# Nanobody designs against an Oscillospiraceae acylphosphatase

The target was an acylphosphatase from Oscillospiraceae.

Target sequence: MPAASFLKDVYKIMRYRVKVTGMVQGVGFRYYVSQSAANLGLTGWVKNQWDASVSLEVQGSACKLEQFLKEVQYGNAFAQVDALDCKKIAEQPGESRFEIIR

Starting nanobody (numbered sequentially, like the target): QVQLVESGGGLVQAGDSLRLSCAASGRTFIIDEMGWFRQAPGKERERVASIEVRSGKTDYADSVKGRFTISRDNAKRTLYLQMNTLKPEDTAVYYCAAMDGGGTRYWGQGTQVTVSS

Computed backbone of the complex, before any changes:
Amino acid sequence: MPAASFLKDVYKIMRYRVKVTGMVQGVGFRYYVSQSAANLGLTGWVKNQWDASVSLEVQGSACKLEQFLKEVQYGNAFAQVDALDCKKIAEQPGESRFEIIR
Amino acid sequence: QVQLVESGGGLVQAGDSLRLSCAASGRTFIIDEMGWFRQAPGKERERVASIEVRSGKTDYADSVKGRFTISRDNAKRTLYLQMNTLKPEDTAVYYCAAMDGGGTRYWGQGTQVTVSS
Repeated sequence: MPAASFLKDVYKIMRYRVKVTGMVQGVGFRYYVSQSAANLGLTGWVKNQWDASVSLEVQGSACKLEQFLKEVQYGNAFAQVDALDCKKIAEQPGESRFEIIR
Repeated sequence: QVQLVESGGGLVQAGDSLRLSCAASGRTFIIDEMGWFRQAPGKERERVASIEVRSGKTDYADSVKGRFTISRDNAKRTLYLQMNTLKPEDTAVYYCAAMDGGGTRYWGQGTQVTVSS
């Protein structure tokens, strides 16, 4: 079934690890990221790092992930995103929400 | 707001052990993560170990894995670093650090650890 194989690729669940650098801590950025992920039906987490970056993992359909990464790059009104470093990683079964790690 | 005070540093010989303590005091927002950092002369400050306060998840610099252990006593508001099999390369000022939910960092004044060969 060629159409079913093509649709399978469109619906494929993927997971990324992303490191976000810039002026991204103390500016509401983790909340912005979490709301963006929730609105797109994605699961994962976001955390401040000691080197002033924000790290996250995000999982869902490829098309929603692409939109999410664009929203992360754009940032909120107070953040300045300088770079994203994305790596594809293994999916995590059973994940049901997107969390801010504290 | 948060005050961090390190203790337990000193002069030891290679192969010895030391245990550093960090007492946390003062009024603050909820602390998300605590850690130990070190800075040797002429080098940048580097993370040695960290611990997430809620989950207890730990992380270590490669240079100290298997030799150093970070731990925390919630009731005493005290962070520890057990340093085993010390090497001259571990010589540095060691800093206790905490990060709150807004990303604000709090640092202690540091304690000197010197490891002679």

All structures here were computed, and the effect of each sequence change was inferred from those predictions, not measured.

## CDR loops around target K47 and W50

The mutant M99W/G101I/R105H ranked worse than the starting nanobody. In the original CDR3, M99 had rested against target N48 and W50, and the G101 backbone had hydrogen-bonded to target R30. Binder R105 had lain against target W50 and hydrogen-bonded to target Q25 and the backbone of Q49 and W50. The mutant could not be placed reliably; histidine may have been too short to make the arginine's bonds.

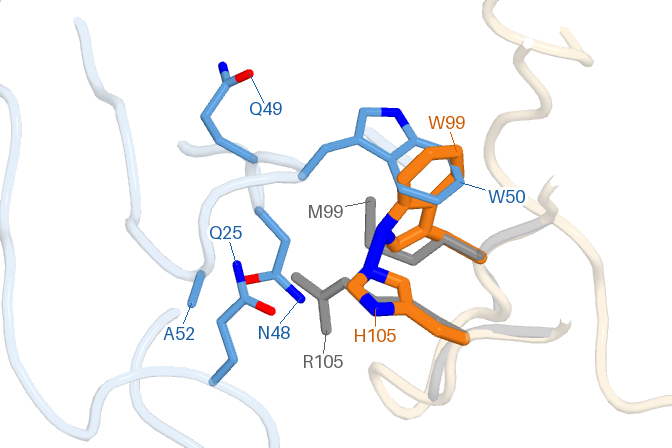
Binder R105H and M99W, overlaid on the earlier pose near target Q25, N48, Q49 and W50, with old side chains gray, new ones orange and target residues blue. Each close-up shows one of several predicted models, with close polar atoms joined by dashes; a bond that most other predictions lack is treated as absent in the text.

E33D/E52R/G102R was a poorer predicted binder than the start. Binder E33 and E52 had both formed salt bridges with target K47, while binder G102 had only grazed the target. The model settled on no convincing arrangement, perhaps because the substitutions shortened one acid and turned the other into a positive charge facing the lysine.

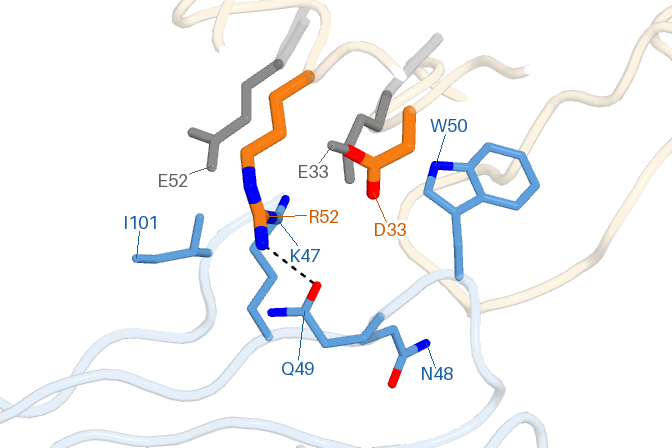
Binder E52R and E33D near target K47, N48, W50 and I101.

E33Q scored above the start and became the running best. The binder's glutamine gave up the salt bridge to target K47, kept the hydrogen bond and packing with target W50, and added a hydrogen bond to the target N48 backbone. An amide can donate hydrogen bonds as well as accept them, which plausibly suited this spot. Elsewhere, binder R47 met target W50 and binder R54 met target R102, while binder M99 lost touch with target N48.

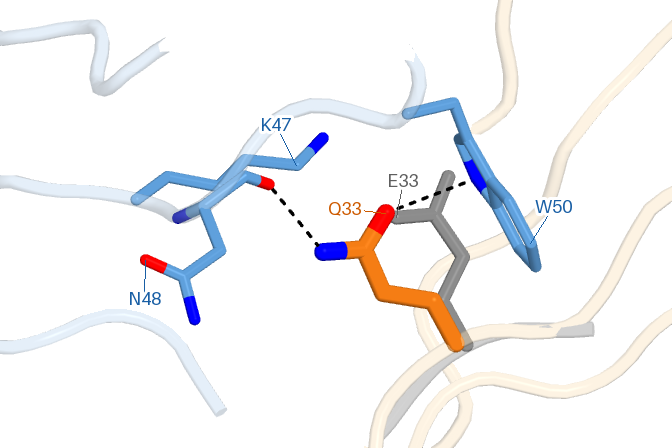
Binder E33Q with target K47, N48 and W50.

## Facing target R30 and R102

The predicted effect of adding G101D to the running best was negative. The binder's aspartate kept the backbone hydrogen bond to target R30 and gained a salt bridge to target R102, while binder R47 lost its contact with target W50. An apparently favorable charge pair was not enough, and the contacts did not clearly show why.

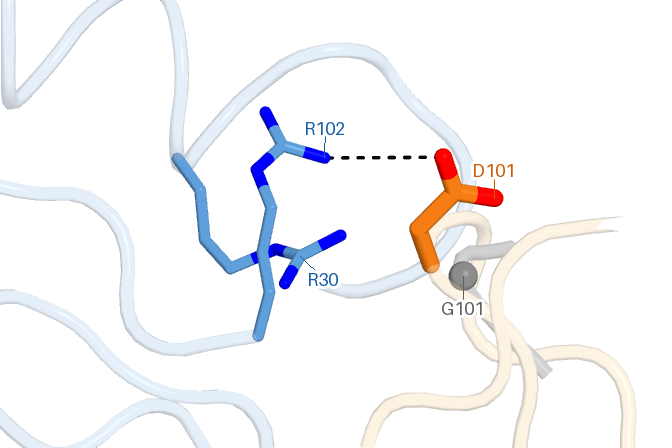
Binder G101D with target R30 and R102.

D32E/G101R/G102A ranked worse than the running best. Binder E32 stayed against target R102, as D32 had, and made a salt bridge to target R30. Binder R101 kept the backbone bond to target R30, and binder A102 remained peripheral. Another positive charge near the target's arginines may have been costly, though no lost contact explained the result.

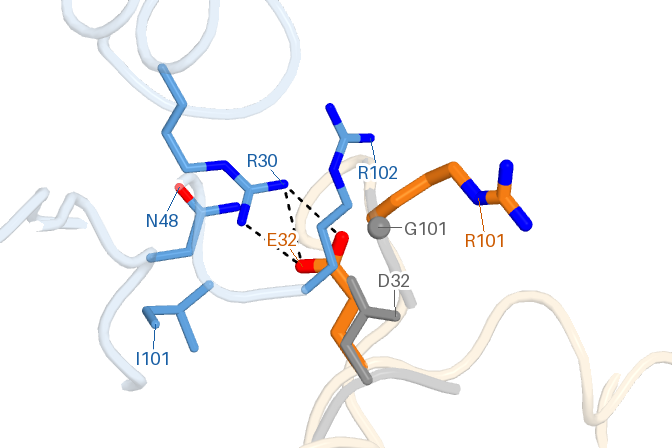
Binder D32E and G101R near target R30, N48, I101 and R102.

M34F/E52S/R54Q gave a predicted loss. Binder E52 had lain against target K47 and I101 and paired with the lysine's charge; serine offered only a hydrogen bond to the target R102 backbone. Binder Q54 removed a like-charge pairing with target R102 but hardly reached that residue, and binder position 34 stayed marginal. Reduced packing by CDR2 was a plausible cause.

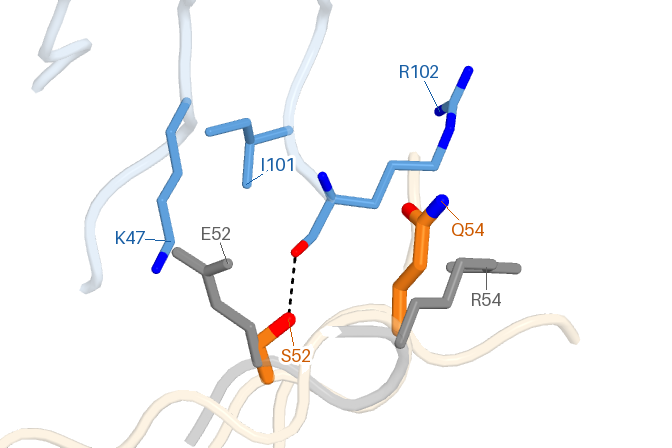
Binder E52S and R54Q with target K47, I101 and R102.

R54Y alone scored below the running best. The binder's tyrosine preserved the packing against target R102 without the arginine's repelling charge, although binder R47 again lost contact with target W50. The local chemistry looked favorable and left the result unexplained.

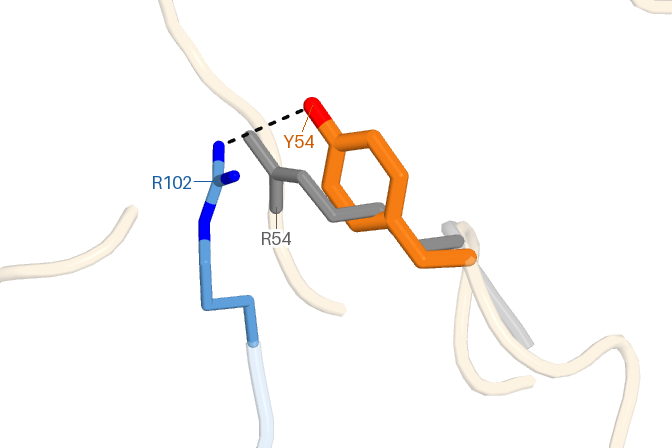
Binder R54Y beside target R102.

## The surface around target W50

S50Q/A97V/M99D was a far poorer predicted binder than the running best. Binder A97 and M99 had both pressed against target W50, with binder S50 at its fringe, and the mutant yielded no dependable complex. Valine may have crowded the tryptophan, or aspartate may have put a charge where a nonpolar surface was needed.

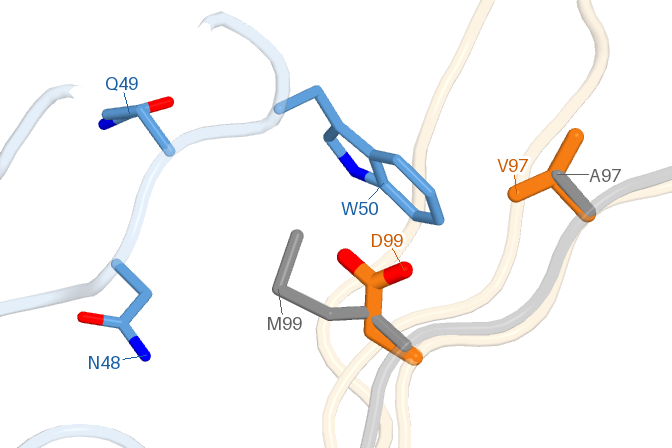
Binder M99D and A97V, overlaid on the earlier pose near target N48, Q49 and W50.

Q33E/M99R/R105K ranked far worse. All the replaced binder residues had touched target W50, and the mutant's position on the target was uncertain. Q33E undid the earlier gain, and M99R introduced a charge beside the tryptophan. Lysine kept the charge of binder R105 but lacked its flat guanidinium group, which can bridge several hydrogen-bond acceptors.

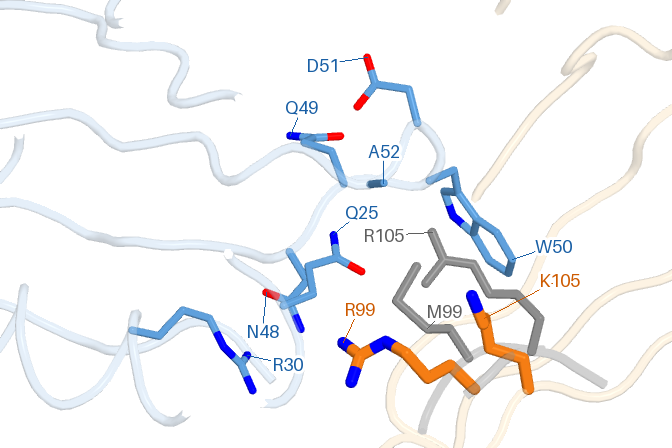
Binder R105K and M99R, overlaid on the earlier pose near target Q25, R30, Q49 and W50.

## CDR2, the CDR3 tip and the target's C-terminus

E52F/R54Y/G101D produced a predicted gain and became the running best. Binder F52 traded the salt bridge with target K47 for packing across target K47, I101 and R102. Binder Y54 lay against target R102, binder D101 formed salt bridges with target R30 and R102, and binder S55 gained hydrogen bonds to the target R102 backbone. Binder D32 and R47 lost their packing against target R102 and W50, respectively.

R54Y and G101D had each been unfavorable alone, so the gain probably came from the phenylalanine or from the combination. An aromatic ring can cover both an isoleucine and the nonpolar stems of lysine and arginine, but E52F was not tested by itself.

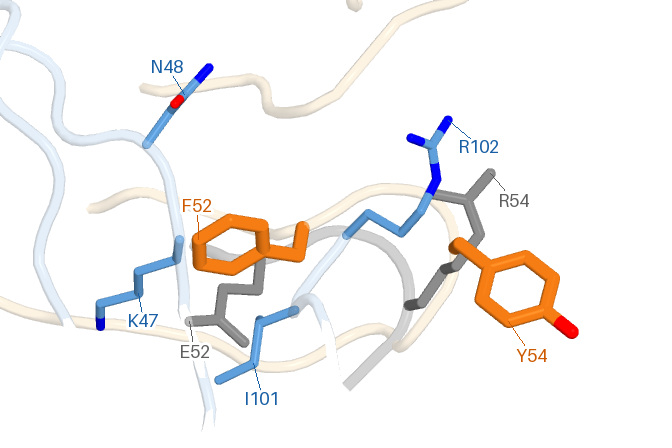
Binder E52F and R54Y with target K47, N48, I101 and R102.

D32G/D101S/G103E scored far below the new running best. It removed the salt bridges from binder D32 to target R30 and from binder D101 to target R30 and R102, and replaced a binder glycine that had skirted target Q25. No reliable placement emerged. Losing both acids may have mattered, though G103E could also have been responsible.

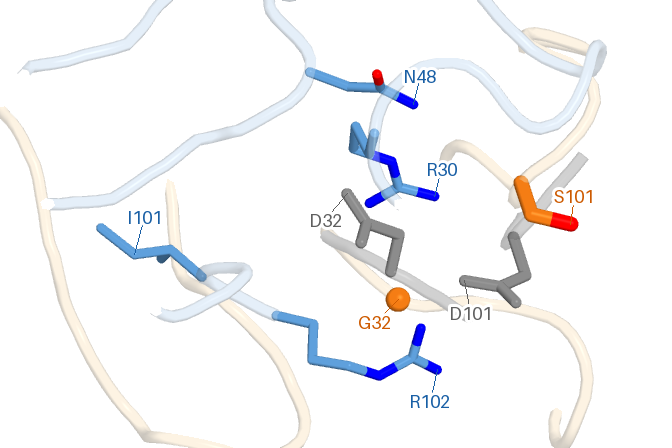
Binder D101S and D32G, overlaid on the earlier pose near target R30, N48, I101 and R102.

F52S caused a large predicted loss. The binder's serine hydrogen-bonded to target K47 but gave up the ring's packing across target K47, I101 and R102, and binder S55 lost its side-chain bond to the target R102 backbone. New contacts from binder D32 to target R102 and binder Q33 to target K47 did not compensate. This isolated substitution suggested that the phenylalanine's broad nonpolar surface was central to this design.

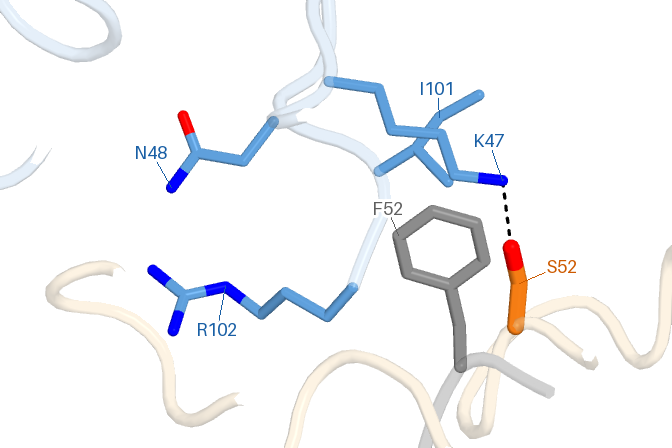
Binder F52S with target K47, N48, I101 and R102.

For Y54D/S55R/G103Y, the predicted effect was strongly negative. Binder Y54 had leaned on target R102 while binder S55 held that residue's backbone, and the mutant had no well-defined binding mode. Aspartate removed the ring, arginine brought bulk and like charge toward target R102, and tyrosine replaced the small binder G103. Their effects could not be separated.

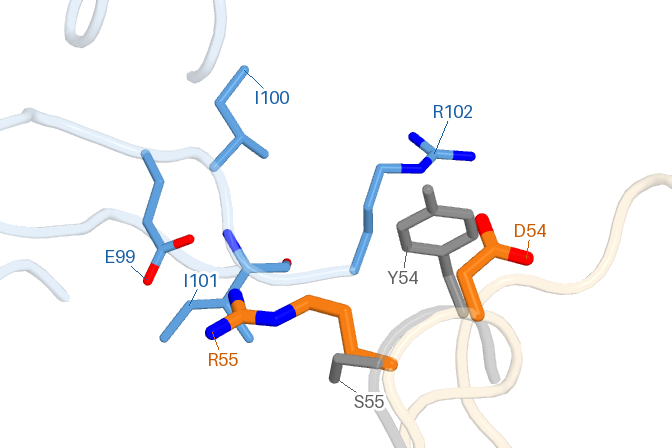
Binder S55R and Y54D, overlaid on the earlier pose near target E99, I100, I101 and R102.

K57N/M99I/D101Q ranked far worse than the running best. Neutral amides replaced binder K57, which had paired with target E99, and binder D101, which had paired with target R30 and R102. Isoleucine kept binder position 99 nonpolar, but its branch next to the backbone may have fitted poorly against target W50. The predicted complex was too uncertain to distinguish these explanations.

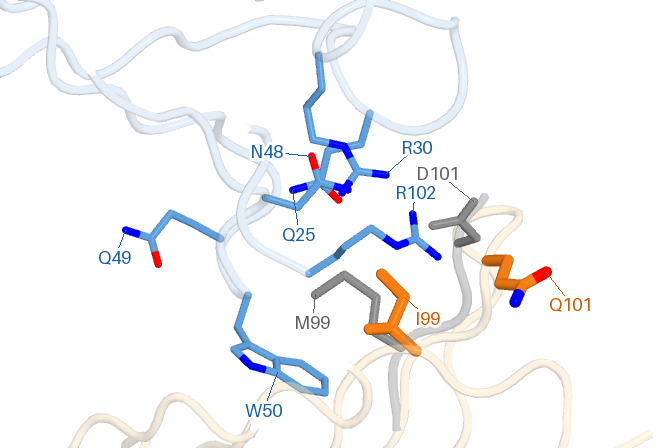
Binder M99I and D101Q, overlaid on the earlier pose near target R30, N48, W50 and R102.

G103F alone was a far poorer predicted binder. The binder's glycine had only brushed target Q25, yet with phenylalanine the nanobody could no longer be placed with confidence. The contacts did not account for so large an effect. CDR3 may have needed a backbone shape that favors glycine, or lacked room for a larger residue, and either would fit the earlier mutants carrying G103E and G103Y.

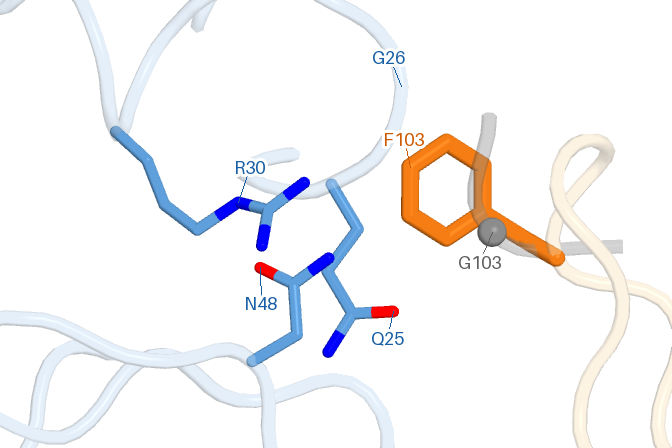
Binder G103F near target Q25, G26, R30 and N48.

## CDR1 and the flanks of CDR3

D32E/K57I/M99L ranked better and took over as the running best. The longer acid at binder position 32 formed salt bridges with both target R30 and R102, where aspartate had paired only with R30. Binder L99 maintained the packing against target W50, and binder R105 gained contact with target A52. Binder I57 gave up the salt bridge to target E99 and only skimmed target I101, while binder D101 lost its bonds to target R30.

Glutamate's extra reach was a plausible contributor, but no substitution was isolated, and D32E had also appeared in an unfavorable mutant.

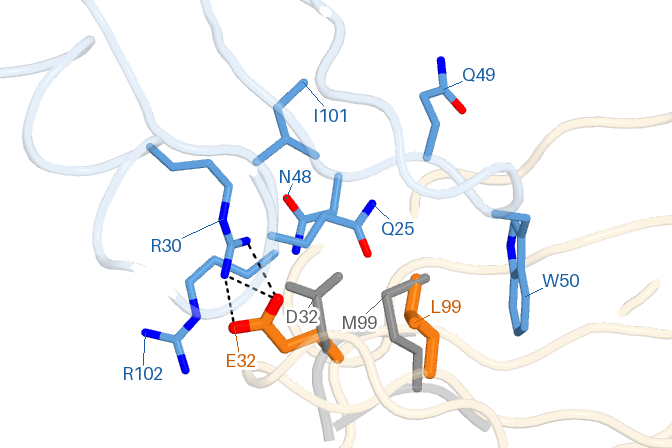
Binder D32E and M99L near target R30, N48, W50 and R102.

A98G scored about level with the running best and was not carried forward. Neither alanine nor glycine at this binder position made appreciable contact with target W50, so the methyl group seemed dispensable. Binder R105 lost its contact with target A52 at no evident cost.

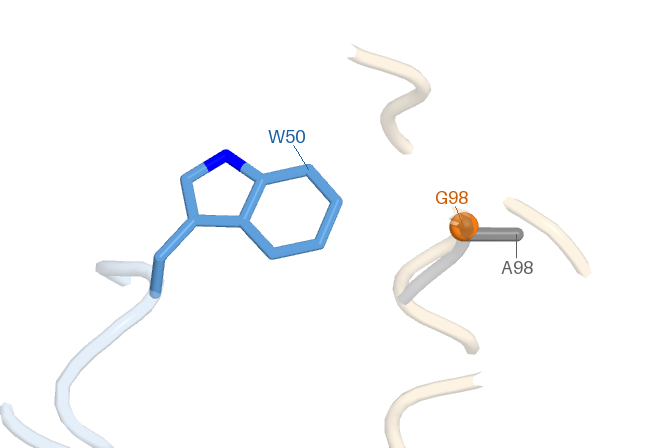
Binder A98G beside target W50.

E32D/Q33L/R105S led to a large predicted loss. The nanobody moved to a different site, with binder D32 against target E66 and K70, binder L33 against target F6 and D9, and binder S105 making no consistent contact. Leucine could not supply glutamine's side-chain hydrogen bonds, and serine lacked arginine's reach, which probably undermined the original site around target W50.

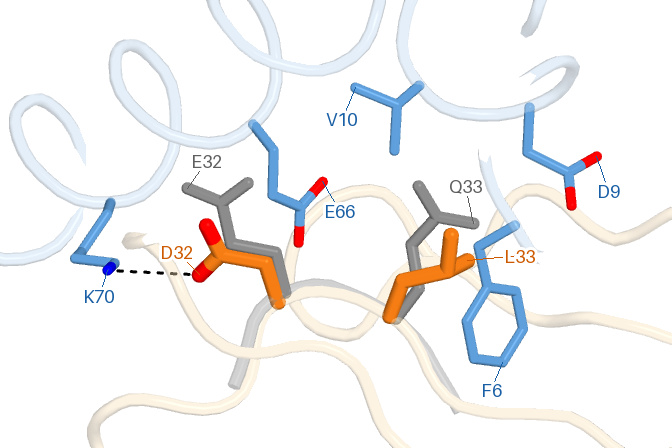
Binder Q33L and E32D near target F6, D9, E66 and K70, with the earlier binder overlaid on the new pose.

S55N/G103L/R105G scored far below the running best. It altered binder S55, which had held the target R102 backbone, and removed the binder R105 side chain from target Q25, Q49, W50 and A52. No trustworthy arrangement was found. Given the G103F result, the leucine alone might have been enough to cause this.

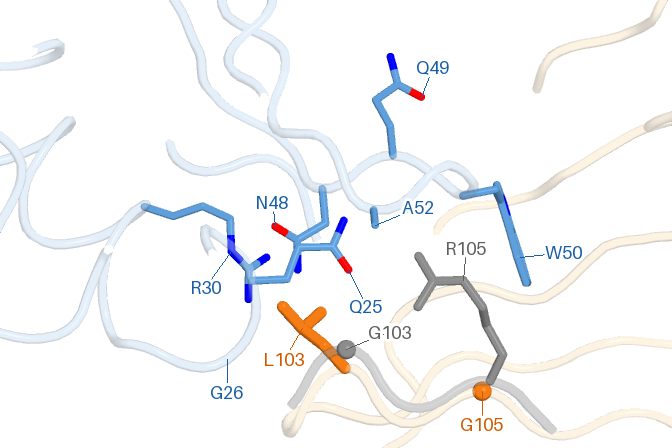
Binder R105G and G103L, overlaid on the earlier pose near target Q25, Q49, W50 and A52.

## The interface as a whole

The best design overall carried D32E/E33Q/E52F/R54Y/K57I/M99L/G101D. It ranked far better than the starting nanobody, and its interface was predicted with confidence.

Final sequence: QVQLVESGGGLVQAGDSLRLSCAASGRTFIIEQMGWFRQAPGKERERVASIFVYSGITDYADSVKGRFTISRDNAKRTLYLQMNTLKPEDTAVYYCAALDDGGTRYWGQGTQVTVSS

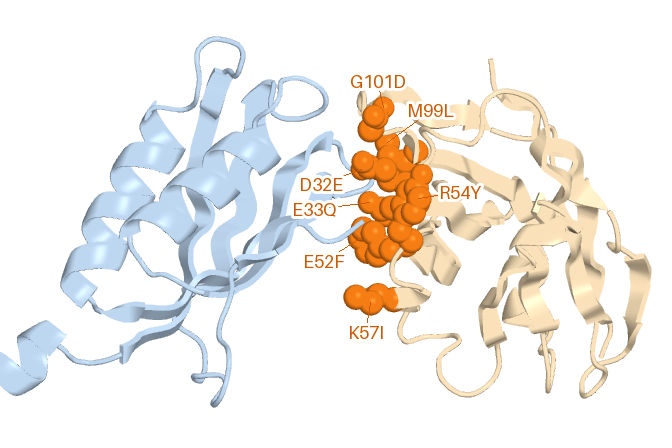
The final complex, with the target pale blue, the binder pale orange and the side chains that differ from the start shown as orange spheres.

Around target W50, the predictions favored nonpolar packing from binder F37, A97 and L99, edged by hydrogen bonds from binder Q33 and R105. A neutral amide was preferred to an acid at position 33. Every mutant that replaced R105 ranked worse, although each also carried other substitutions.

Across target K47, I101 and R102, the predictions favored an aromatic ring at binder position 52, supported by binder Y54 against target R102 and binder S55 bonding to its backbone. Target R30 and R102 were best matched by an acid long enough to reach both, as binder E32 did. Salt bridges were not uniformly valuable, since those to target K47 and E99 were given up in mutants that ranked better.

The clearest changes to avoid, according to the predictions, were shrinking binder F52 to a small polar residue and putting bulk at binder G103. Evidence from combined substitutions also argued against a charge at binder position 99, removal of binder R105, and extra positive charge facing the target's arginines.